The target is a HEPN domain-containing protein from a Planctomycetota bacterium.

Target sequence: MKKDVQKHLESAEDFLRESEYLYSGGFFRGTIGRAYYAMFHAATALLLHKGIERSSHHAIISAFGEYLAQPRVVDPKFHKYFIEAFTLRNDCDYLAPFAPEEAQARTTLQRAREFVATCRELCL

Starting nanobody, numbered sequentially along the chain: QVQLVESGGGLVQAGGSLRLSCAASRRIDDLNSMAWFRQAPGKEREFVAKIYWESGFTTYGDSVKGRFTISRDKGKNTVYLQMDSLKPEDTAVYYCAAWSLSNFSKNPLEADYWGQGTQVTVSS

The predicted pose of the binder on its target:
Amino acid sequence: MKKDVQKHLESAEDFLRESEYLYSGGFFRGTIGRAYYAMFHAATALLLHKGIERSSHHAIISAFGEYLAQPRVVDPKFHKYFIEAFTLRNDCDYLAPFAPEEAQARTTLQRAREFVATCRELCL
Amino acid sequence: QVQLVESGGGLVQAGGSLRLSCAASRRIDDLNSMAWFRQAPGKEREFVAKIYWESGFTTYGDSVKGRFTISRDKGKNTVYLQMDSLKPEDTAVYYCAAWSLSNFSKNPLEADYWGQGTQVTVSS
Repeated sequence: MKKDVQKHLESAEDFLRESEYLYSGGFFRGTIGRAYYAMFHAATALLLHKGIERSSHHAIISAFGEYLAQPRVVDPKFHKYFIEAFTLRNDCDYLAPFAPEEAQARTTLQRAREFVATCRELCL
Repeated sequence: QVQLVESGGGLVQAGGSLRLSCAASRRIDDLNSMAWFRQAPGKEREFVAKIYWESGFTTYGDSVKGRFTISRDKGKNTVYLQMDSLKPEDTAVYYCAAWSLSNFSKNPLEADYWGQGTQVTVSS
């Protein structure tokens, strides 16, 4: 496994652990944010493993869809999970001050776990 | 291309209820989320409610939380706003908005599609 791919997978795991900690403490906005970053790093790792490098969040999400989800290298559901996590994180910051509910945070964290595990497996 | 059509607006007495509908003109295969906004004369457009298309999770503006319910029918390409316990301050033009999976704007007012709006008037 290339060193940069491994570093991104390690970052994804770190963000999952942070998300889990924040969830257990009732910090649901933070849970969602860290879960999104876990997905972002796992997606970046898998794209790099496939020889695809991008430098922005939009470019990573778009490349994940085009090169991984559309050709069914990953289940297309993972692209939707990724976009929804990105959107929910942004809405927490910009749409109107709101505290996300426990169910939103729990679902986003669960999806991030599955997403990261899938990306790690495909990097082996 | 998605075209949004609102319906269900009208005149209602304070304490009453009203249900708004917003139908997309075609099947929502690439839809990320839909929302309702409102604008009273002389005021800025205000966030009312949003629904995330994949998960079905919802979020509400503080002024309507507990009184309004957003919901969707994926099969009919339709989003609804059930408005209960209406107050004169709910009087506004209500707009439907939609974001595609490819829209990564952080600005909540940069939706891909907006409806024409429907007038809701709550008399005292």

All structures and binding effects described here are predictions from computer-generated interfaces, not measurements.

The first mutant combines K50H and S55E in CDR2. Binder Lys50 forms a salt bridge with target Asp91 and packs on Leu95, while binder Ser55 hydrogen-bonds to target Glu84. The mutant is a much poorer predicted binder, and the starting design remains the parent sequence. No reliable binding mode emerges. Histidine is shorter than lysine and mostly uncharged, and Glu55 would face another carboxylate, so either substitution could be responsible.

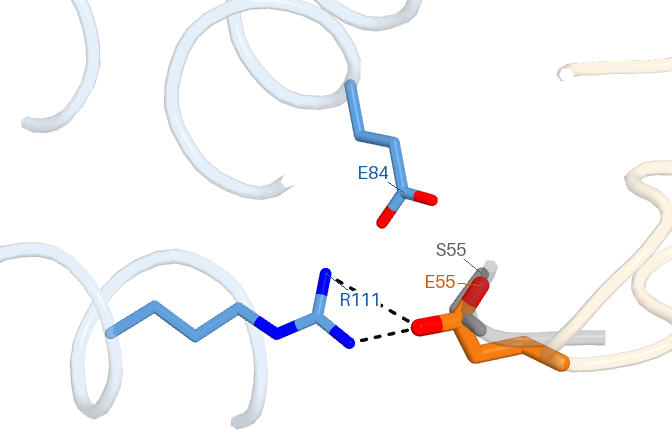
S55E near target Glu84 and Arg111, with the old side chain in gray, the new one in orange and target residues in blue. Here and below, any dashes link polar atoms that lie close in one sampled model; the discussion ignores those that don't recur across predictions.

F57D and K106P replace a CDR2 ring lying against target Ala103, Gln104 and Thr107 and a CDR3 lysine resting on target Tyr94. The result is a poorer predicted binder and is not kept. Asp57 reaches only Gln104, and Pro106 merely grazes target Asn90 and Tyr94. Polar contacts appear elsewhere but apparently do not offset the lost packing.

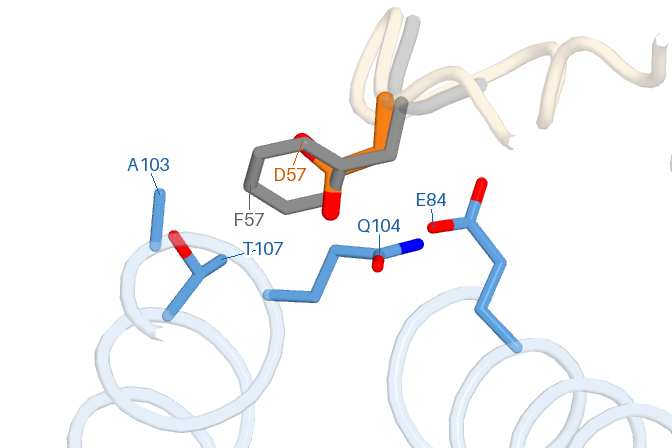
F57D with target Glu84, Ala103, Gln104 and Thr107.

E54D, F104L and K106Y are introduced together. Binder Glu54 packs on target Lys80, binder Phe104 on target His58, Ile61 and Phe86, and binder Lys106 on target Tyr94. This mutant is a better predicted binder and becomes the parent sequence. Asp54 gains a salt bridge with target Arg111 and a backbone hydrogen bond to Glu84, despite lying near that residue's negative charge. Tyr106 packs on target Phe86, Thr87 and Asn90 and hydrogen-bonds to Asp91, whereas Leu104 only brushes His58 in this model. The gains at 54 and 106 plausibly outweigh that loss, although their shares cannot be separated.

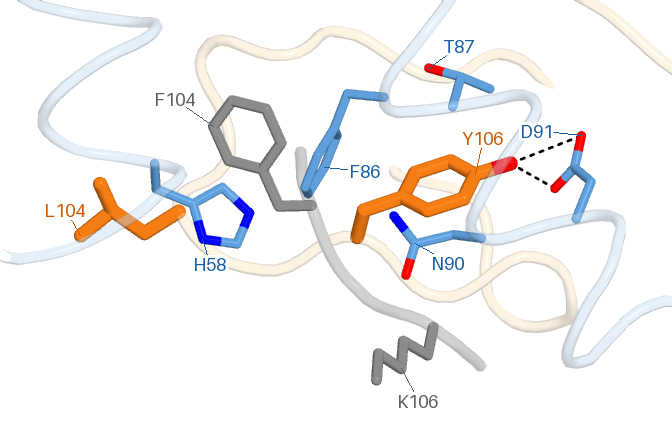
F104L and K106Y with target His58, Phe86, Thr87, Asn90 and Asp91, the old binder superimposed on the new pose.

N32Q lengthens a CDR1 residue that touches target Ile83 and hydrogen-bonds to Thr87, and F57L replaces the ring on target Ala103, Gln104 and Thr107. The pair yields a better predicted binder, and both substitutions are carried forward. Gln32 retains the Thr87 bond, Leu57 covers the same patch as phenylalanine, and binder Thr58 gains a backbone hydrogen bond to target Gln104. A smaller nonpolar side chain may let CDR2 settle more snugly, though Gln32 could also contribute.

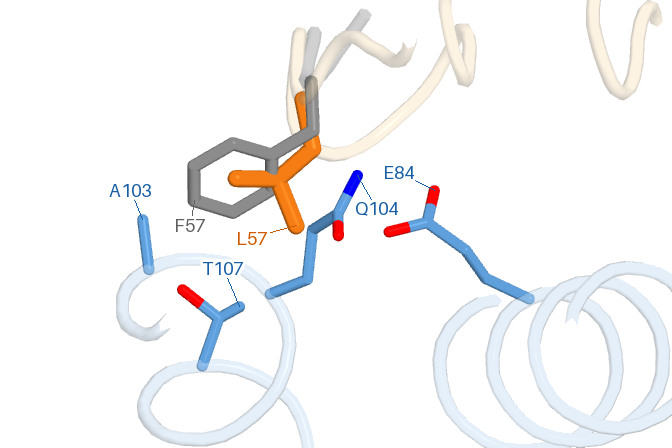
F57L with target Glu84, Ala103, Gln104 and Thr107.

P108S alters a CDR3 proline that lies against target Tyr94 and Leu95. As a predicted binder, the mutant is about level with the parent sequence, which is retained. Ser108 preserves that packing and hydrogen-bonds to target Asn90 and Asp91, while binder Tyr52 loses its packing on Asp91. The new bonds may do little more than replace bonds to water.

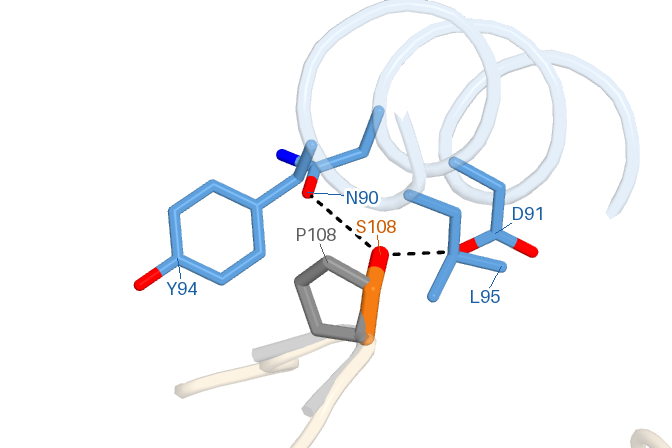
P108S with target Asn90, Asp91, Tyr94 and Leu95.

The next mutant carries Y52W, L104I and P108V. In CDR2, Tyr52 packs on target Glu84 and Leu88 and hydrogen-bonds to Asp91. Binder Leu104 makes a backbone hydrogen bond to target His58, and binder Pro108 contacts target Tyr94 and Leu95. A much poorer predicted binder results, and it is discarded. All three new residues still pack on the target, but Trp52 bonds to Thr87 instead of Asp91, and Ile104 lacks the His58 bond. These polar losses may matter, though no substitution is isolated.

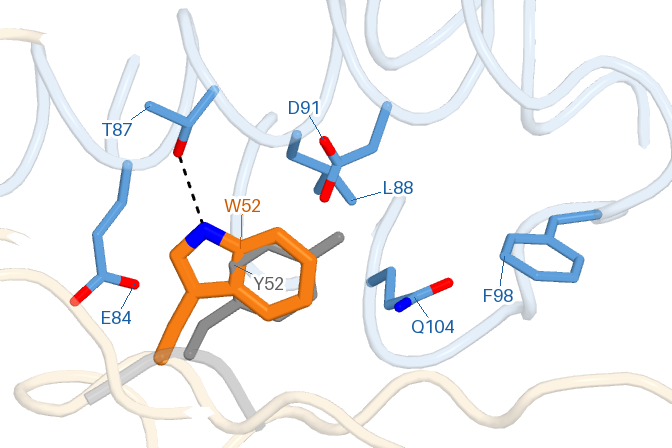
Y52W with target Glu84, Thr87, Leu88, Asp91, Phe98 and Gln104.

W99Y changes a CDR3 residue with no persistent target contact. The mutant is a better predicted binder and takes over as the parent sequence. Tyr99 likewise makes no stable contact. Binder Tyr106 regains packing on target Phe86, while binder Tyr52 and Pro108 lose theirs on target Asp91 and Tyr94, respectively. The contacts do not explain the gain, which may reflect a change in how the loop is supported.

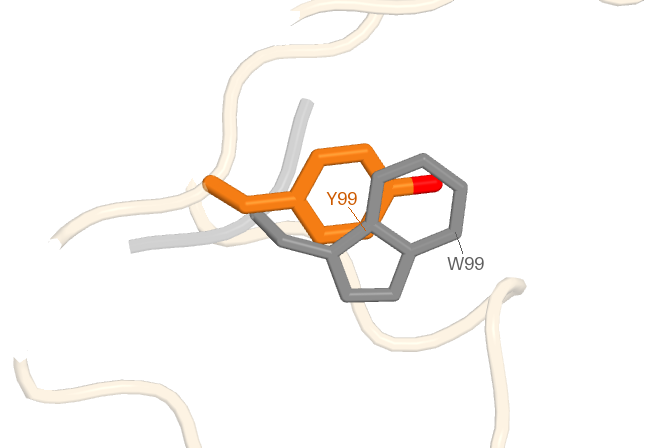
W99Y, with no target residue close enough to be drawn.

Y52R replaces the binder ring that packs on target Glu84, Thr87 and Leu88 and hydrogen-bonds to Asp91. It gives a much poorer predicted binder and is not adopted. The complex can no longer be modelled with confidence. Arginine might seem suited to the nearby carboxylates, but a flexible, charged chain probably cannot reproduce the ring's fit against the helix.

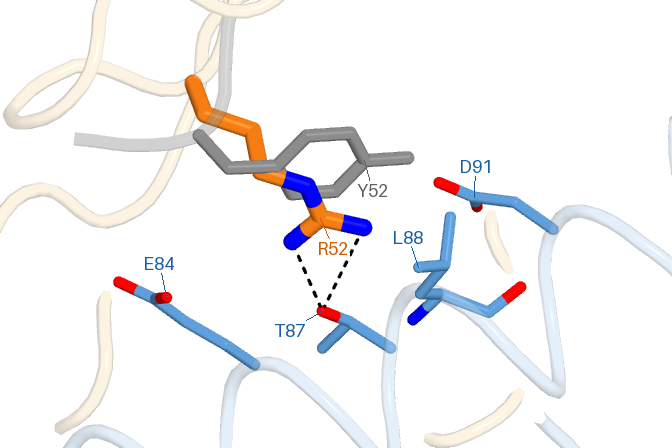
Y52R with target Glu84, Thr87, Leu88 and Asp91.

K50I is paired with T59M. Binder Lys50 supplies the salt bridge to target Asp91, and Thr59, also in CDR2, packs on target Phe98 and hydrogen-bonds to Gln104. Compared with the parent sequence, which stays in place, this is a much poorer predicted binder. Ile50 scarcely reaches Asp91, and Met59 adds packing on target Leu88 but gives up the hydrogen bond. Nonpolar contact seems an inadequate replacement for these polar pairings.

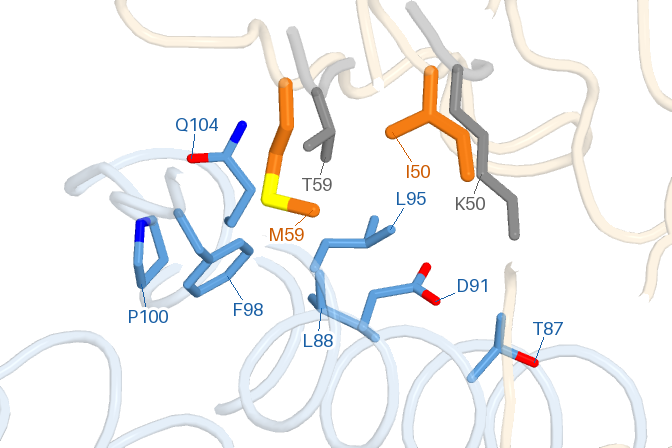
T59M and K50I with target Thr87, Leu88, Asp91, Leu95, Phe98, Pro100 and Gln104.

Y52T puts a short hydroxyl-bearing side chain in place of the tyrosine spanning target Glu84, Thr87, Leu88 and Asp91. This mutant is a much poorer predicted binder and is set aside. Thr52 only grazes Glu84, and binder Asp54 loses its salt bridge with target Arg111. A hydroxyl evidently does not suffice without the ring's reach and surface.

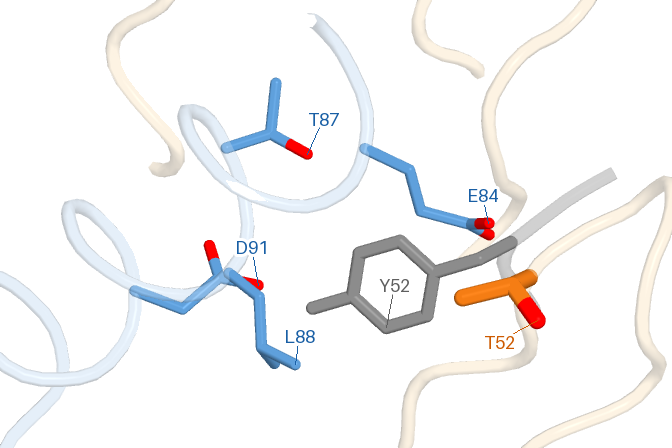
Y52T with target Glu84, Thr87, Leu88 and Asp91.

K50R, S55G and L104Q are combined. In the parent sequence, Lys50 pairs with target Asp91, Ser55 hydrogen-bonds to target Glu84, and Leu104 packs on target His58, Ile61, Ile83 and Phe86. The combination makes a much poorer predicted binder and is dropped. Arg50 keeps the salt bridge, but binder Tyr52 loses its bond to Asp91. Gly55 forms no hydrogen bonds to Glu84, and Gln104 of the binder touches only His58, leaving the hydrophobic patch uncovered. Any of these losses could contribute.

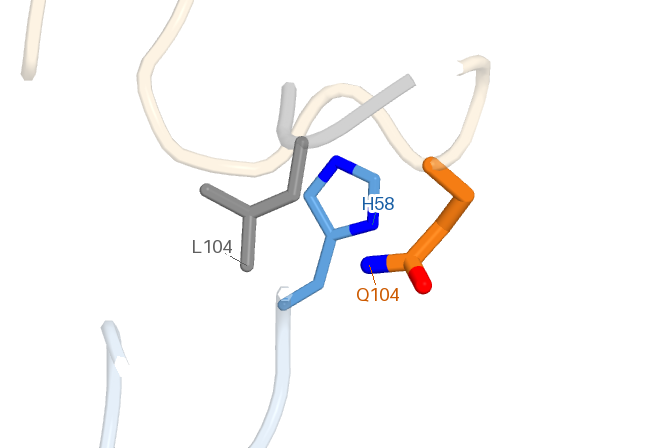
L104Q with target His58, the old binder superimposed on the new pose.

Y52Q offers an amide where the binder's tyrosine packs on target Glu84, Thr87 and Leu88 and bonds to Asp91. The mutant ranks as a much poorer predicted binder, leaving the parent sequence unchanged. Gln52 contacts only Glu84, and binder Asp54 switches its salt bridge from target Arg111 to Lys80. As with threonine, the disturbance spreads, suggesting that the ring also positions the rest of CDR2.

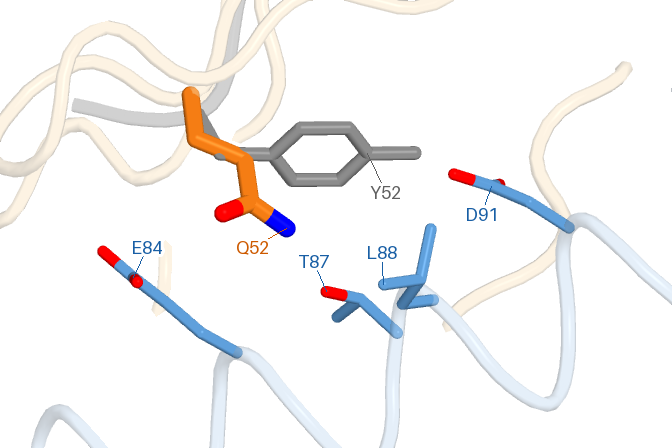
Y52Q with target Glu84, Thr87, Leu88 and Asp91.

D54W, T59L and L101F affect binder Asp54, which pairs with target Arg111; binder Thr59, which bonds to target Gln104; and CDR3 Leu101, which packs on target Lys80 and Ile83. Together they produce a much poorer predicted binder, and none is kept. Trp54 still touches Lys80 but has no salt bridge, Leu59 gains packing without a hydrogen bond, and Phe101 contacts only Ile83. Added bulk probably fails to repay the lost polar interactions.

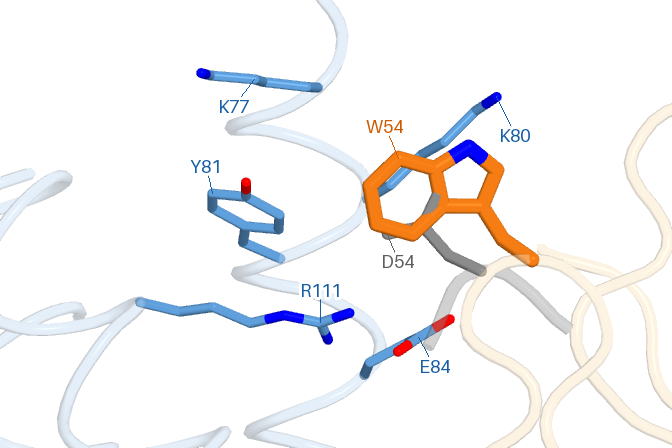
D54W with target Lys77, Lys80, Tyr81, Glu84 and Arg111.

L104I and P108R modify the CDR3 residues that rest, respectively, on the target patch around Ile61 and on target Leu95. The mutant is a much poorer predicted binder and does not replace the parent sequence. Ile104 keeps the backbone bond to target His58 but misses Ile61. Arg108 forms a salt bridge with target Asp91, while binder Lys50 loses its packing there. The two cations may compete for one carboxylate, or branching near the backbone may suit position 104 poorly.

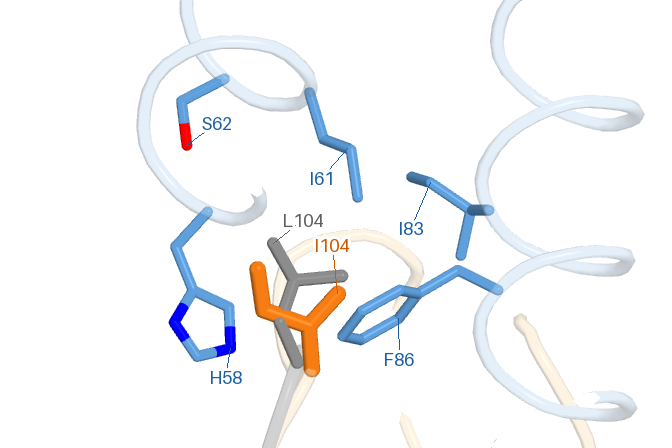
L104I with target His58, Ile61, Ser62, Ile83 and Phe86.

Y52F, L57T and Y106I are tested together. Binder Tyr52 hydrogen-bonds to target Asp91, Leu57 covers target Ala103, Gln104 and Thr107, and Tyr106 lies against target His58, Phe86, Asn90 and Tyr94. The outcome is a much poorer predicted binder, which is not carried forward. Phe52 preserves the ring's packing but cannot make the hydrogen bond, Thr57 touches only Gln104, and Ile106 only Asn90. With packing reduced at these other sites, the cost of removing the hydroxyl alone remains unknown.

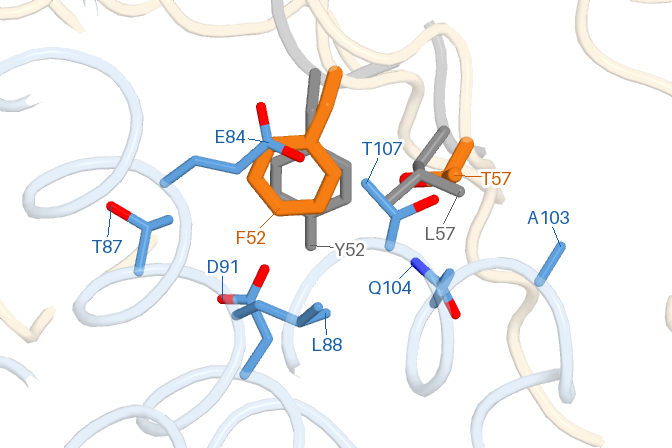
Y52F and L57T with target Glu84, Thr87, Leu88, Asp91, Ala103, Gln104 and Thr107.

The best design carries N32Q, E54D, F57L, W99Y, F104L and K106Y. It is a much better predicted binder than the starting nanobody, and its interface is modelled with confidence.

Final sequence: QVQLVESGGGLVQAGGSLRLSCAASRRIDDLQSMAWFRQAPGKEREFVAKIYWDSGLTTYGDSVKGRFTISRDKGKNTVYLQMDSLKPEDTAVYYCAAYSLSNLSYNPLEADYWGQGTQVTVSS

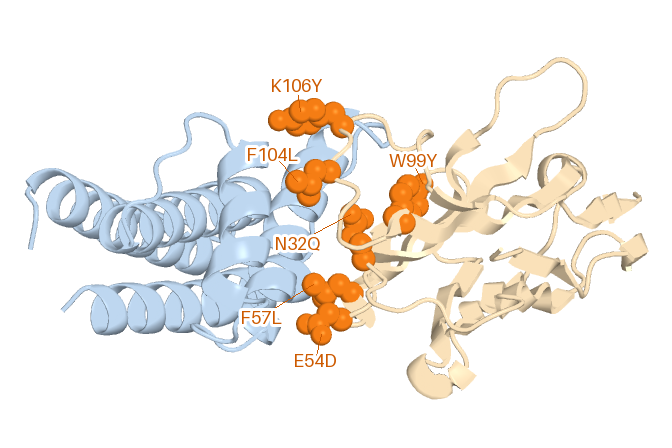
The final complex, with the target in pale blue, the binder in pale orange and side chains that differ from the start as orange spheres.

The predictions favor a binder anchored by CDR2 on the target helix running from Lys80 to Asp91. The clearest preference is for tyrosine at binder position 52, with its ring on target Glu84, Thr87 and Leu88 and its hydroxyl on Asp91. Around it, on evidence from combined substitutions, they favor short or well-matched polar partners: binder Lys50 for target Asp91, Asp54 for target Arg111, Ser55 for target Glu84, Thr59 for target Gln104 and Gln32 for target Thr87. Packing is supplied by binder Leu57 on target Ala103 and Thr107, Leu104 on target Ile61, Ile83 and Phe86, and Tyr106 between target Phe86 and Tyr94. Tyrosine is preferred to tryptophan at binder position 99 despite making no steady contact, and position 108 accepts proline or serine. The predictions argue against replacing Tyr52, trading polar pairings for hydrophobic bulk, placing polar side chains at 57 or 104 and, more tentatively, crowding target Asp91 with another positive charge.